# Minibinder designs against an HTH gntR-type domain-containing protein

Target sequence: MYIEIDETSRVPVYLQLANQMIHHIAEGNVVPYDQLPSGRAFAKSLQINMHTVNKAYHYLEEKQLILVQPKSGAIIHPDALKAATKVEREDLISRLKPIIDEAKCKQLDVADLLKLIEKGEG

Starting minibinder sequence: MEELLAKMAKLAKEISKKQQEYEQWLAENPNASEEEKREQEREIPILKDEFWKLFEEYKKLKAAQ

The two are predicted to dock like this:
């Protein structure tokens, strides 16, 4: 799984890691039941703080995208690719709406924006 | 193999449900002691231990393919 960390970004490193892992799950590059490295092993591989990896894993577990076992690492959650619950859908919509509204203020065509994201801006 | 995957999926769903219930409880009890928190979440590590035992069995079966 390819992960690229930018220490100069305004985005916290744990969120950069989490978002790229979400992307790999969404694209099918990792699938339910796949095993993830321990926080220590992954931190060593990425040359970042172990607490940062643990924070990213916690973030992902809260979204039910992974299942964490403290001594054994984590797996991709069996339900990671299941249809969103009503609550999950409402949460995603509420987080997207401010972004969509800002795009409209800046005269961006929302459909074109989504096409750019699908072509590799994400 | 089918039965093993079904058991794992059921446990994962139960763990997720217990985690969500615990998070709701934490929001309703912001001043709870560490002892109260530990008691409230006590089932989660038990269910996780069961899940991981099944996952080790799953890995063995998958490696034999």
């Amino acid at each position: 799984m390819y992960i690229e960390i930018d220490e100069t970004s305004r985005v916290p490193v744990y969120l950069q890691l989490a978002n790229q892992m979400i992307h790999h799950i969404a694209e099918g590059n990792v699938v339910p039941y796949d095993q993830l490295p321990s926080g220590r092993a992954f931190a060593k591989s990425l040359q970042i703080n172990m607490h940062t990896v643990n924070k990213a894993y916690h973030y992902l577990e809260e979204k039910q995208l992974i299942l964490v076992q403290p001594k054994s690492g984590a797996i991709i959650h069996p339900d990671a690719l299941k249809a969103a619950t009503k609550v999950e859908r409402e949460d995603l919509i509420s987080r997207l709406k401010p972004i969509i509204d800002e795009a409209k203020c800046k005269q961006l065509d929302v459909a074109d924006l989504l096409k750019l994201i699908e072509k590799g801006e994400g | 193999m089918e039965e093993l995957l079904a058991k794992m999926a059921k446990l994962a769903k139960e763990i997720s449900k217990k985690q969500q219930e615990y998070e709701q409880w934490l929001a309703e009890n912001p001043n709870a002691s560490e002892e109260e928190k530990r008691e409230q979440e006590r089932e989660i590590p038990i269910l996780k231990d069961e899940f991981w035992k099944l996952f080790e069995e799953y890995k063995k079966l998958k490696a034999a393919q």

All structures and effects on binding described here are computer predictions, not measurements.

## Design 1

Replacing three residues of the binder's first helix, I15W, S16F and Q19R, gives a large predicted loss against the starting design. Originally, I15 rests on target L67, S16 touches target Q64 and hydrogen-bonds to H77, and Q19 hydrogen-bonds to target E61. The variant cannot be placed reliably on the target. Three larger side chains may crowd this face, and phenylalanine lacks serine's hydroxyl, but the individual effects cannot be separated.

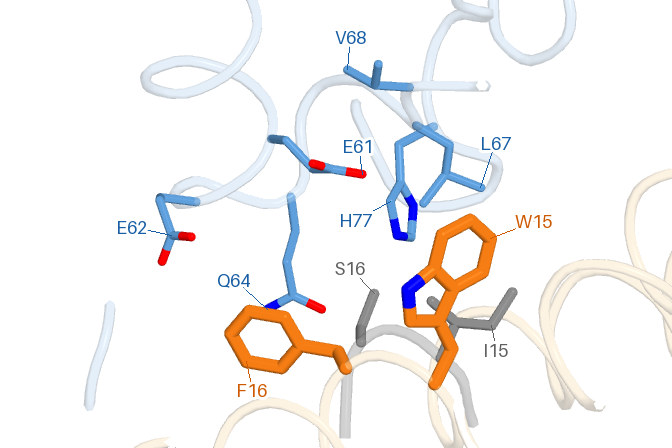
S16F and I15W near target Q64, L67 and H77, with old side chains in gray, new ones in orange and target residues in blue. Only one of the repeated predictions is pictured each time, with dashes for its possible hydrogen bonds; the description keeps to bonds found in a majority of the models.

## Design 2

K13P and F55I together bring a large predicted loss. Binder K13 only grazes target D79, whereas F55, in the second helix, lies against target Q35 and I75. No dependable binding position emerges. Proline may disrupt the first helix, and isoleucine may cover less surface than the aromatic ring.

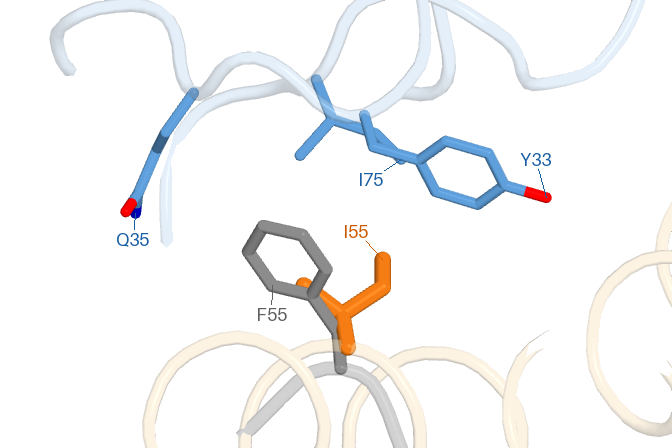
F55I, overlaid on the earlier pose, with target Y33, Q35 and I75.

## Design 3

The pair K13R and W52F yields a predicted gain and becomes the running best. Binder position 13 still only brushes target D79. At position 52, tryptophan hydrogen-bonds to target Q69 and contacts Q69, A74 and I75. Phenylalanine gives up that bond and A74 but adds L67 and V68. Binder K59 also loses its hydrogen bond to target Q35. The smaller ring may fit this largely nonpolar strand surface better, although W52F is not tested alone.

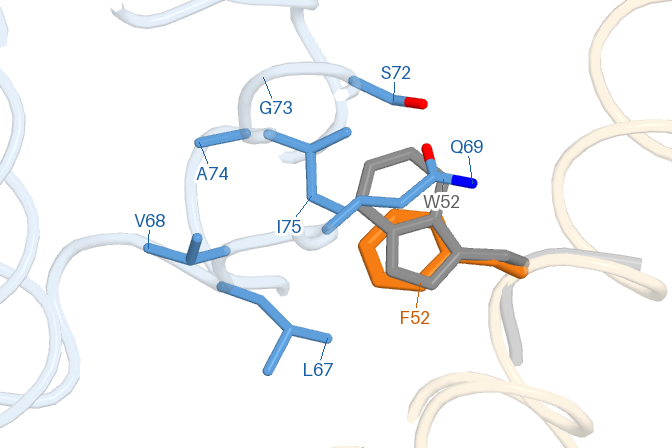
W52F among target L67, V68, Q69, A74 and I75.

## Design 4

With A12V and F52Q, the result is a large predicted loss against the new running best. Binder A12 sits against target P78, and F52 covers the patch formed by target L67, V68, Q69 and I75. The variant's placement is uncertain. Branched valine may be too bulky beside P78, while polar glutamine is probably a poor substitute for the ring.

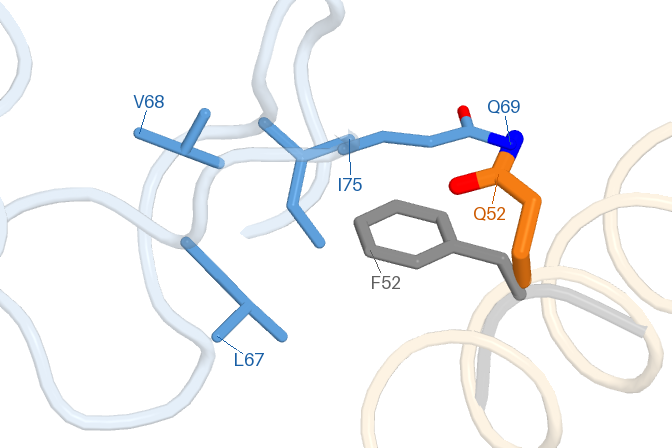
F52Q, overlaid on the earlier pose, with target L67, V68, Q69 and I75.

## Design 5

A large predicted loss follows from Q19R, K48F and F52P. In the running best, binder Q19 hydrogen-bonds to target E61, while K48 forms a salt bridge with E61 and a hydrogen bond to the target's V68 backbone. Phenylalanine can make neither of the lysine's bonds. Proline removes the ring at 52 and may bend the second helix. With no credible complex modelled, these remain possible causes.

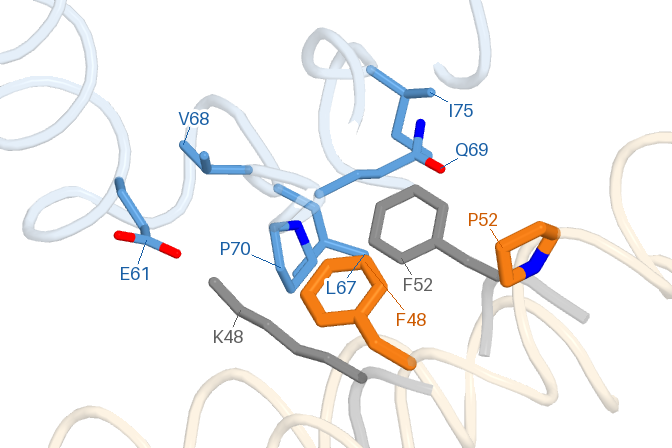
K48F and F52P near target E61, V68, Q69 and I75.

## Design 6

Combining R13K, Q19I and P45E produces a large predicted loss, with no well-defined complex. Beforehand, binder R13 is at the edge of target D79, Q19 touches and hydrogen-bonds to target E61, and P45 has no consistent partner. These contacts do not show which replacement is responsible. A residue outside the interface, such as P45, could still matter by shaping its helix.

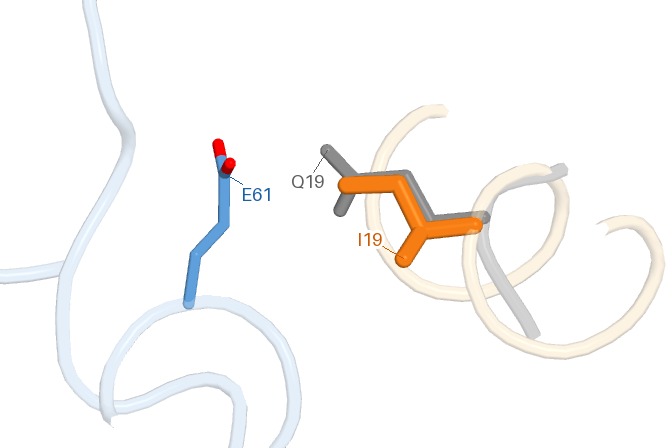
Q19I, overlaid on the earlier pose, beside target E61.

## Design 7

S16L with Y58M comes out as a large predicted loss. Binder S16 lies by target Q64 and hydrogen-bonds to H77, and Y58 leans on target Y33. The variant finds no convincing position. Leucine adds bulk without a hydrogen-bonding group, and methionine removes a contact between aromatic residues, so either could contribute.

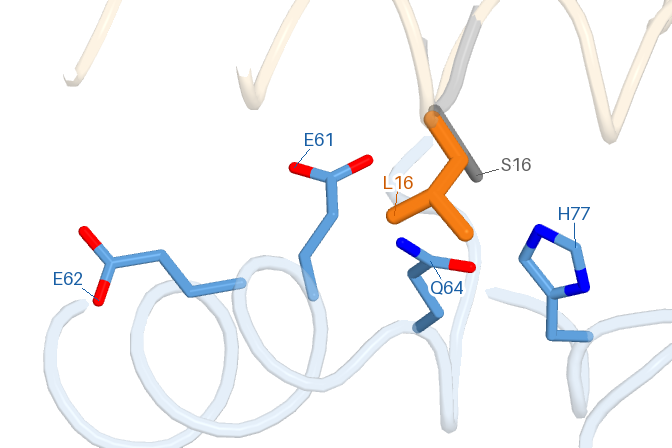
S16L, overlaid on the earlier pose, with target E61, E62, Q64 and H77.

## Design 8

The single replacement E23I causes a large predicted loss. Binder E23 is close to target E62, so removing its negative charge might be expected to relieve repulsion. Yet the variant has no reliable placement, and the old contact does not explain why. One possibility is that this site needs a polar side chain.

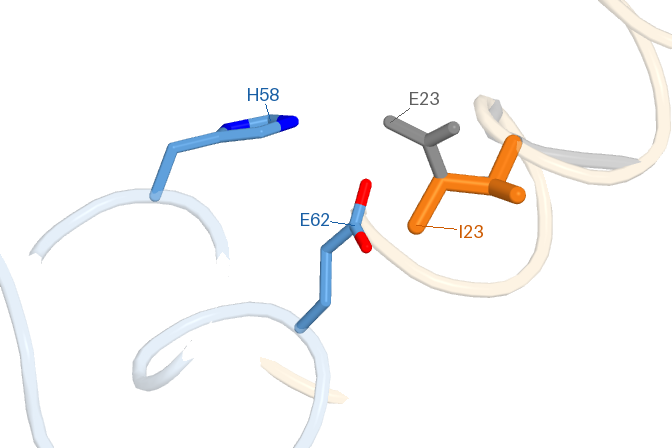
E23I, overlaid on the earlier pose, near target H58 and E62.

## Design 9

For S16D, K48E and F52Q, the prediction is a large loss. Binder S16 normally bonds to target H77, K48 pairs with target E61, and F52 covers the strand patch around target I75. The new arrangement is unresolved. Reversing the charge at 48 would turn attraction to E61 into repulsion, though the added charge at 16 and the missing ring at 52 may also matter.

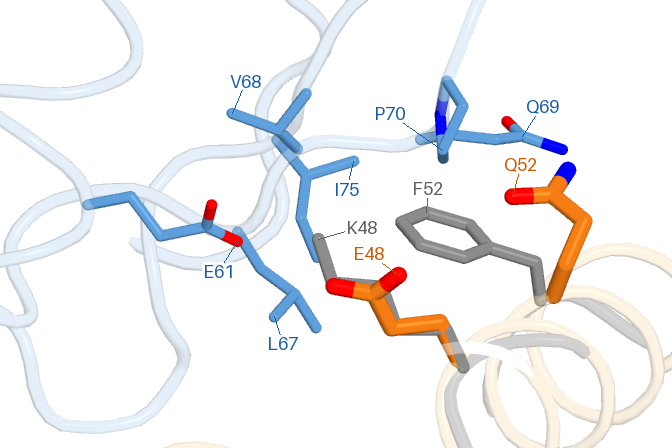
F52Q and K48E, overlaid on the earlier pose, with target E61, L67, V68 and I75.

## Design 10

K59R leaves predicted binding essentially unchanged, and the running best keeps its lysine. Binder K59 makes only glancing contact with target Q35, whereas arginine lies against it and forms a hydrogen bond. That bond appears to add little, perhaps because polar groups at the interface's edge can bond to water just as well.

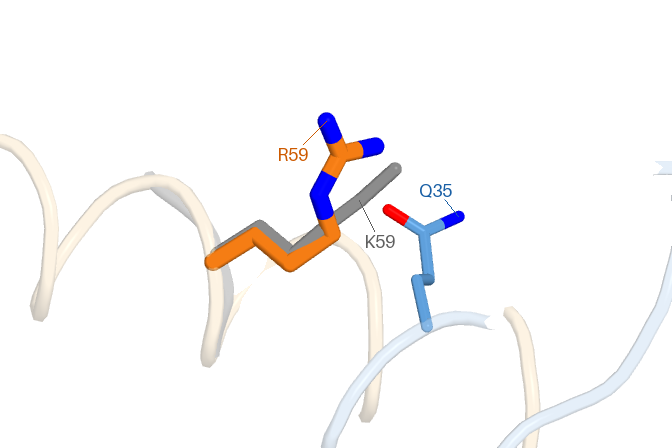
K59R beside target Q35.

## Design 11

Together, L5V, A9S and F52Y lead to a large predicted loss. Binder L5 contacts target Y33, A9 skims target Y33 and P78, and F52 occupies the strand patch. The variant does not settle into a trustworthy position. Tyrosine's hydroxyl may be hard to accommodate in the patch, but valine and serine also favor helices less than the residues they replace.

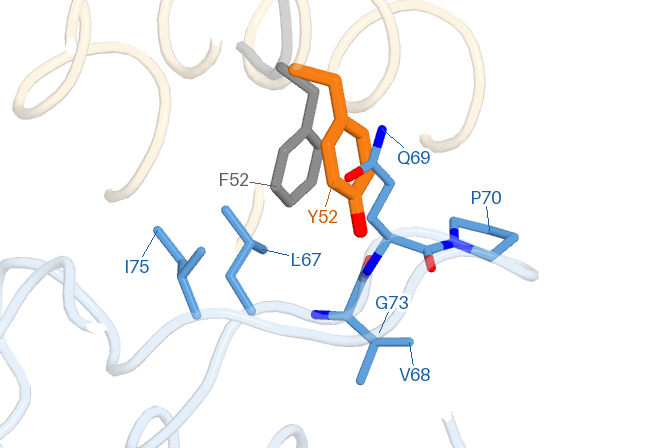
F52Y, overlaid on the earlier pose, with target L67, V68, Q69 and I75.

## Design 12

Q19I alone delivers a predicted gain and is carried into the running best. Isoleucine stays against target E61 but cannot keep glutamine's hydrogen bond. Elsewhere, the backbone of binder A12 gains a hydrogen bond to target H77, and binder E23 comes into contact with target E62. The first helix may therefore seat better as a whole. This suggests that the loss in design 6 depends on R13K, P45E or the combination.

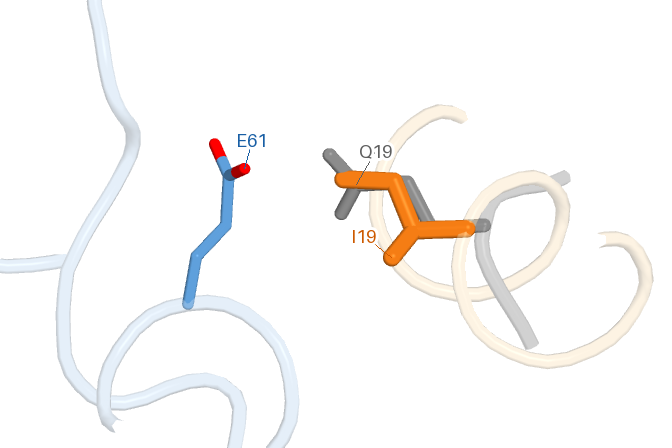
Q19I beside target E61.

## Design 13

Introducing A9K, A12Q and F52L results in a large predicted loss. In the running best, binder A9 lightly touches target Y33 and P78, A12 fits against target H77 and P78, and F52 spans the strand patch. No clear binding position is found. Longer side chains in place of the alanines may push the first helix away, and leucine may underfill the patch.

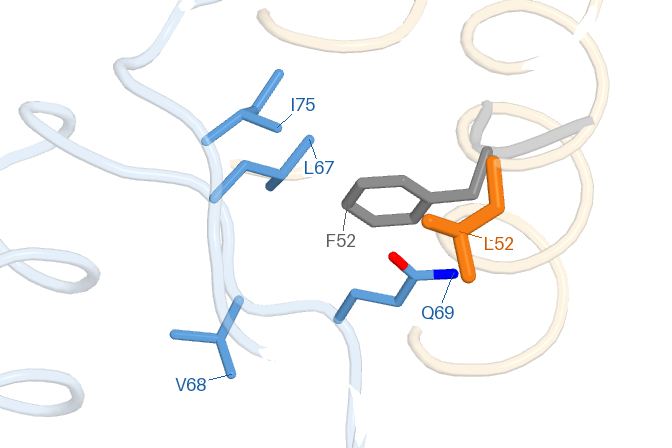
F52L, overlaid on the earlier pose, with target L67, V68, Q69 and I75.

## Design 14

L5S, Q20N and E23K give a predicted gain, and all three join the running best. Binder position 5 exchanges packing on target Y33 for a backbone hydrogen bond to it. Position 20 loses its hydrogen bond to target Q64 and now only grazes E62 and Q64. At position 23, a like-charge encounter with target E62 becomes a salt bridge. Charge complementarity is a plausible explanation, since lysine offers an attraction that the isoleucine of design 8 cannot, but no design isolates its contribution.

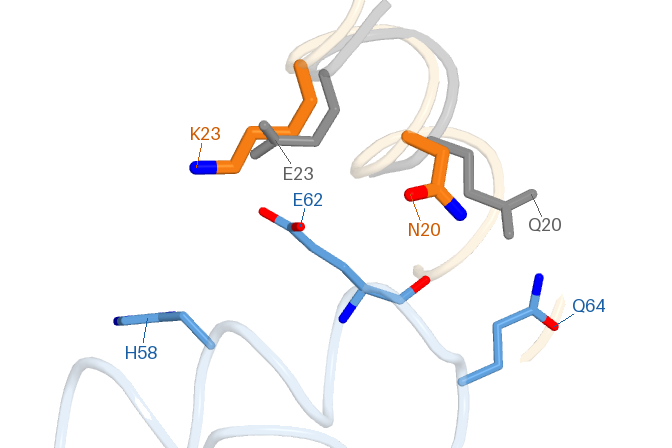
E23K and Q20N near target H58, E62 and Q64.

## Design 15

On its own, F52L incurs a large predicted loss. Binder F52 contacts target L67, V68, Q69 and I75, whereas leucine scarcely reaches Q69. Binder F55 also loses its contact with target Y33. Being hydrophobic is apparently not enough at position 52: the patch seems to need the breadth of a ring, which may also steady the second helix on the target.

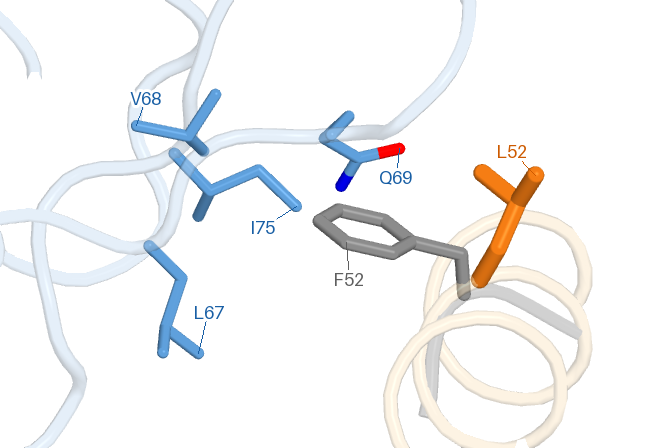
F52L with target L67, V68, Q69 and I75.

## Design 16

A9K paired with A12D ends in a large predicted loss. Binder A9 is on the fringe of target Y33, P78 and D79, while A12 nestles against target H77 and P78 with its backbone bonded to H77. The variant cannot be positioned with confidence. Aspartate would bring bulk and negative charge close to D79, though the lysine may share responsibility.

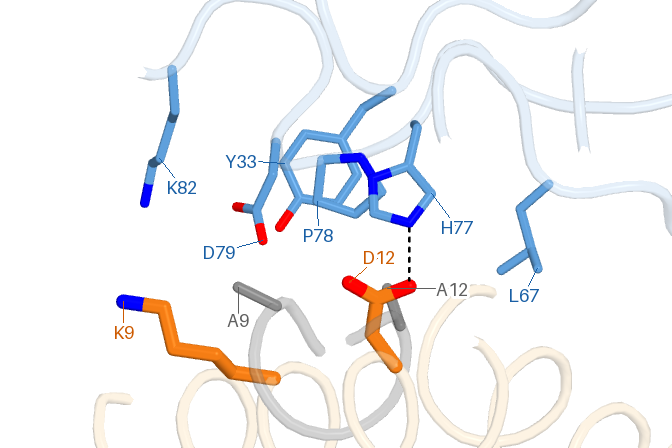
A12D and A9K near target Y33, H77, P78 and D79.

## The best design and what the target favors

Design 14 is the best overall, carrying L5S, K13R, Q19I, Q20N, E23K and W52F. It shows a large predicted gain over the start, and its interface is modelled with confidence.

Final sequence: MEELSAKMAKLAREISKKINEYKQWLAENPNASEEEKREQEREIPILKDEFFKLFEEYKKLKAAQ

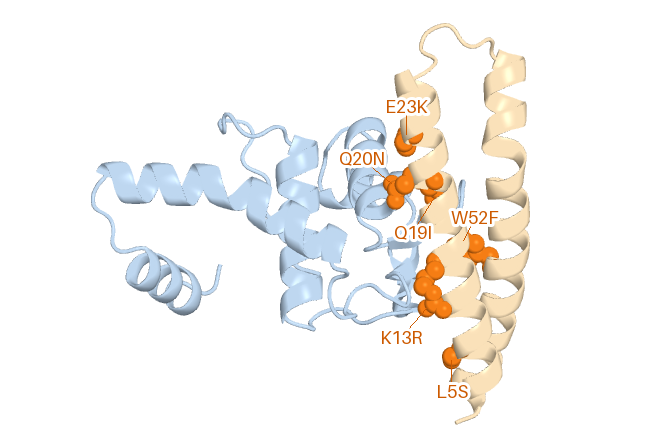
The whole final complex, with the target in pale blue, the binder in pale orange and side chains that differ from the start as orange spheres.

The predictions favor a nonpolar center over the target's strands. Binder F52 has the clearest support, covering target L67, V68, Q69 and I75. Around it, binder I15 meets L67, F51 meets L67, I75 and P78, and F55 meets Y33, Q35 and I75. Binder M8 and Y58 also rest on target Y33.

Around this center, the best design matches the target's acidic residues with positive charges: binder K48 with E61, K23 with E62 and R13 with D79. It keeps small side chains at binder positions 12 and 16, where the first helix approaches target H77. At position 19, isoleucine is favored over glutamine despite the lost hydrogen bond, while an extra hydrogen bond from position 59 offers no clear benefit.

The predictions argue most directly against leucine at binder position 52 and isoleucine at 23. They also suggest avoiding larger residues at 12 and 16, loss of the lysine at 48, loss of the rings at 55 and 58, and new prolines within the helices, although that evidence comes only from combined replacements.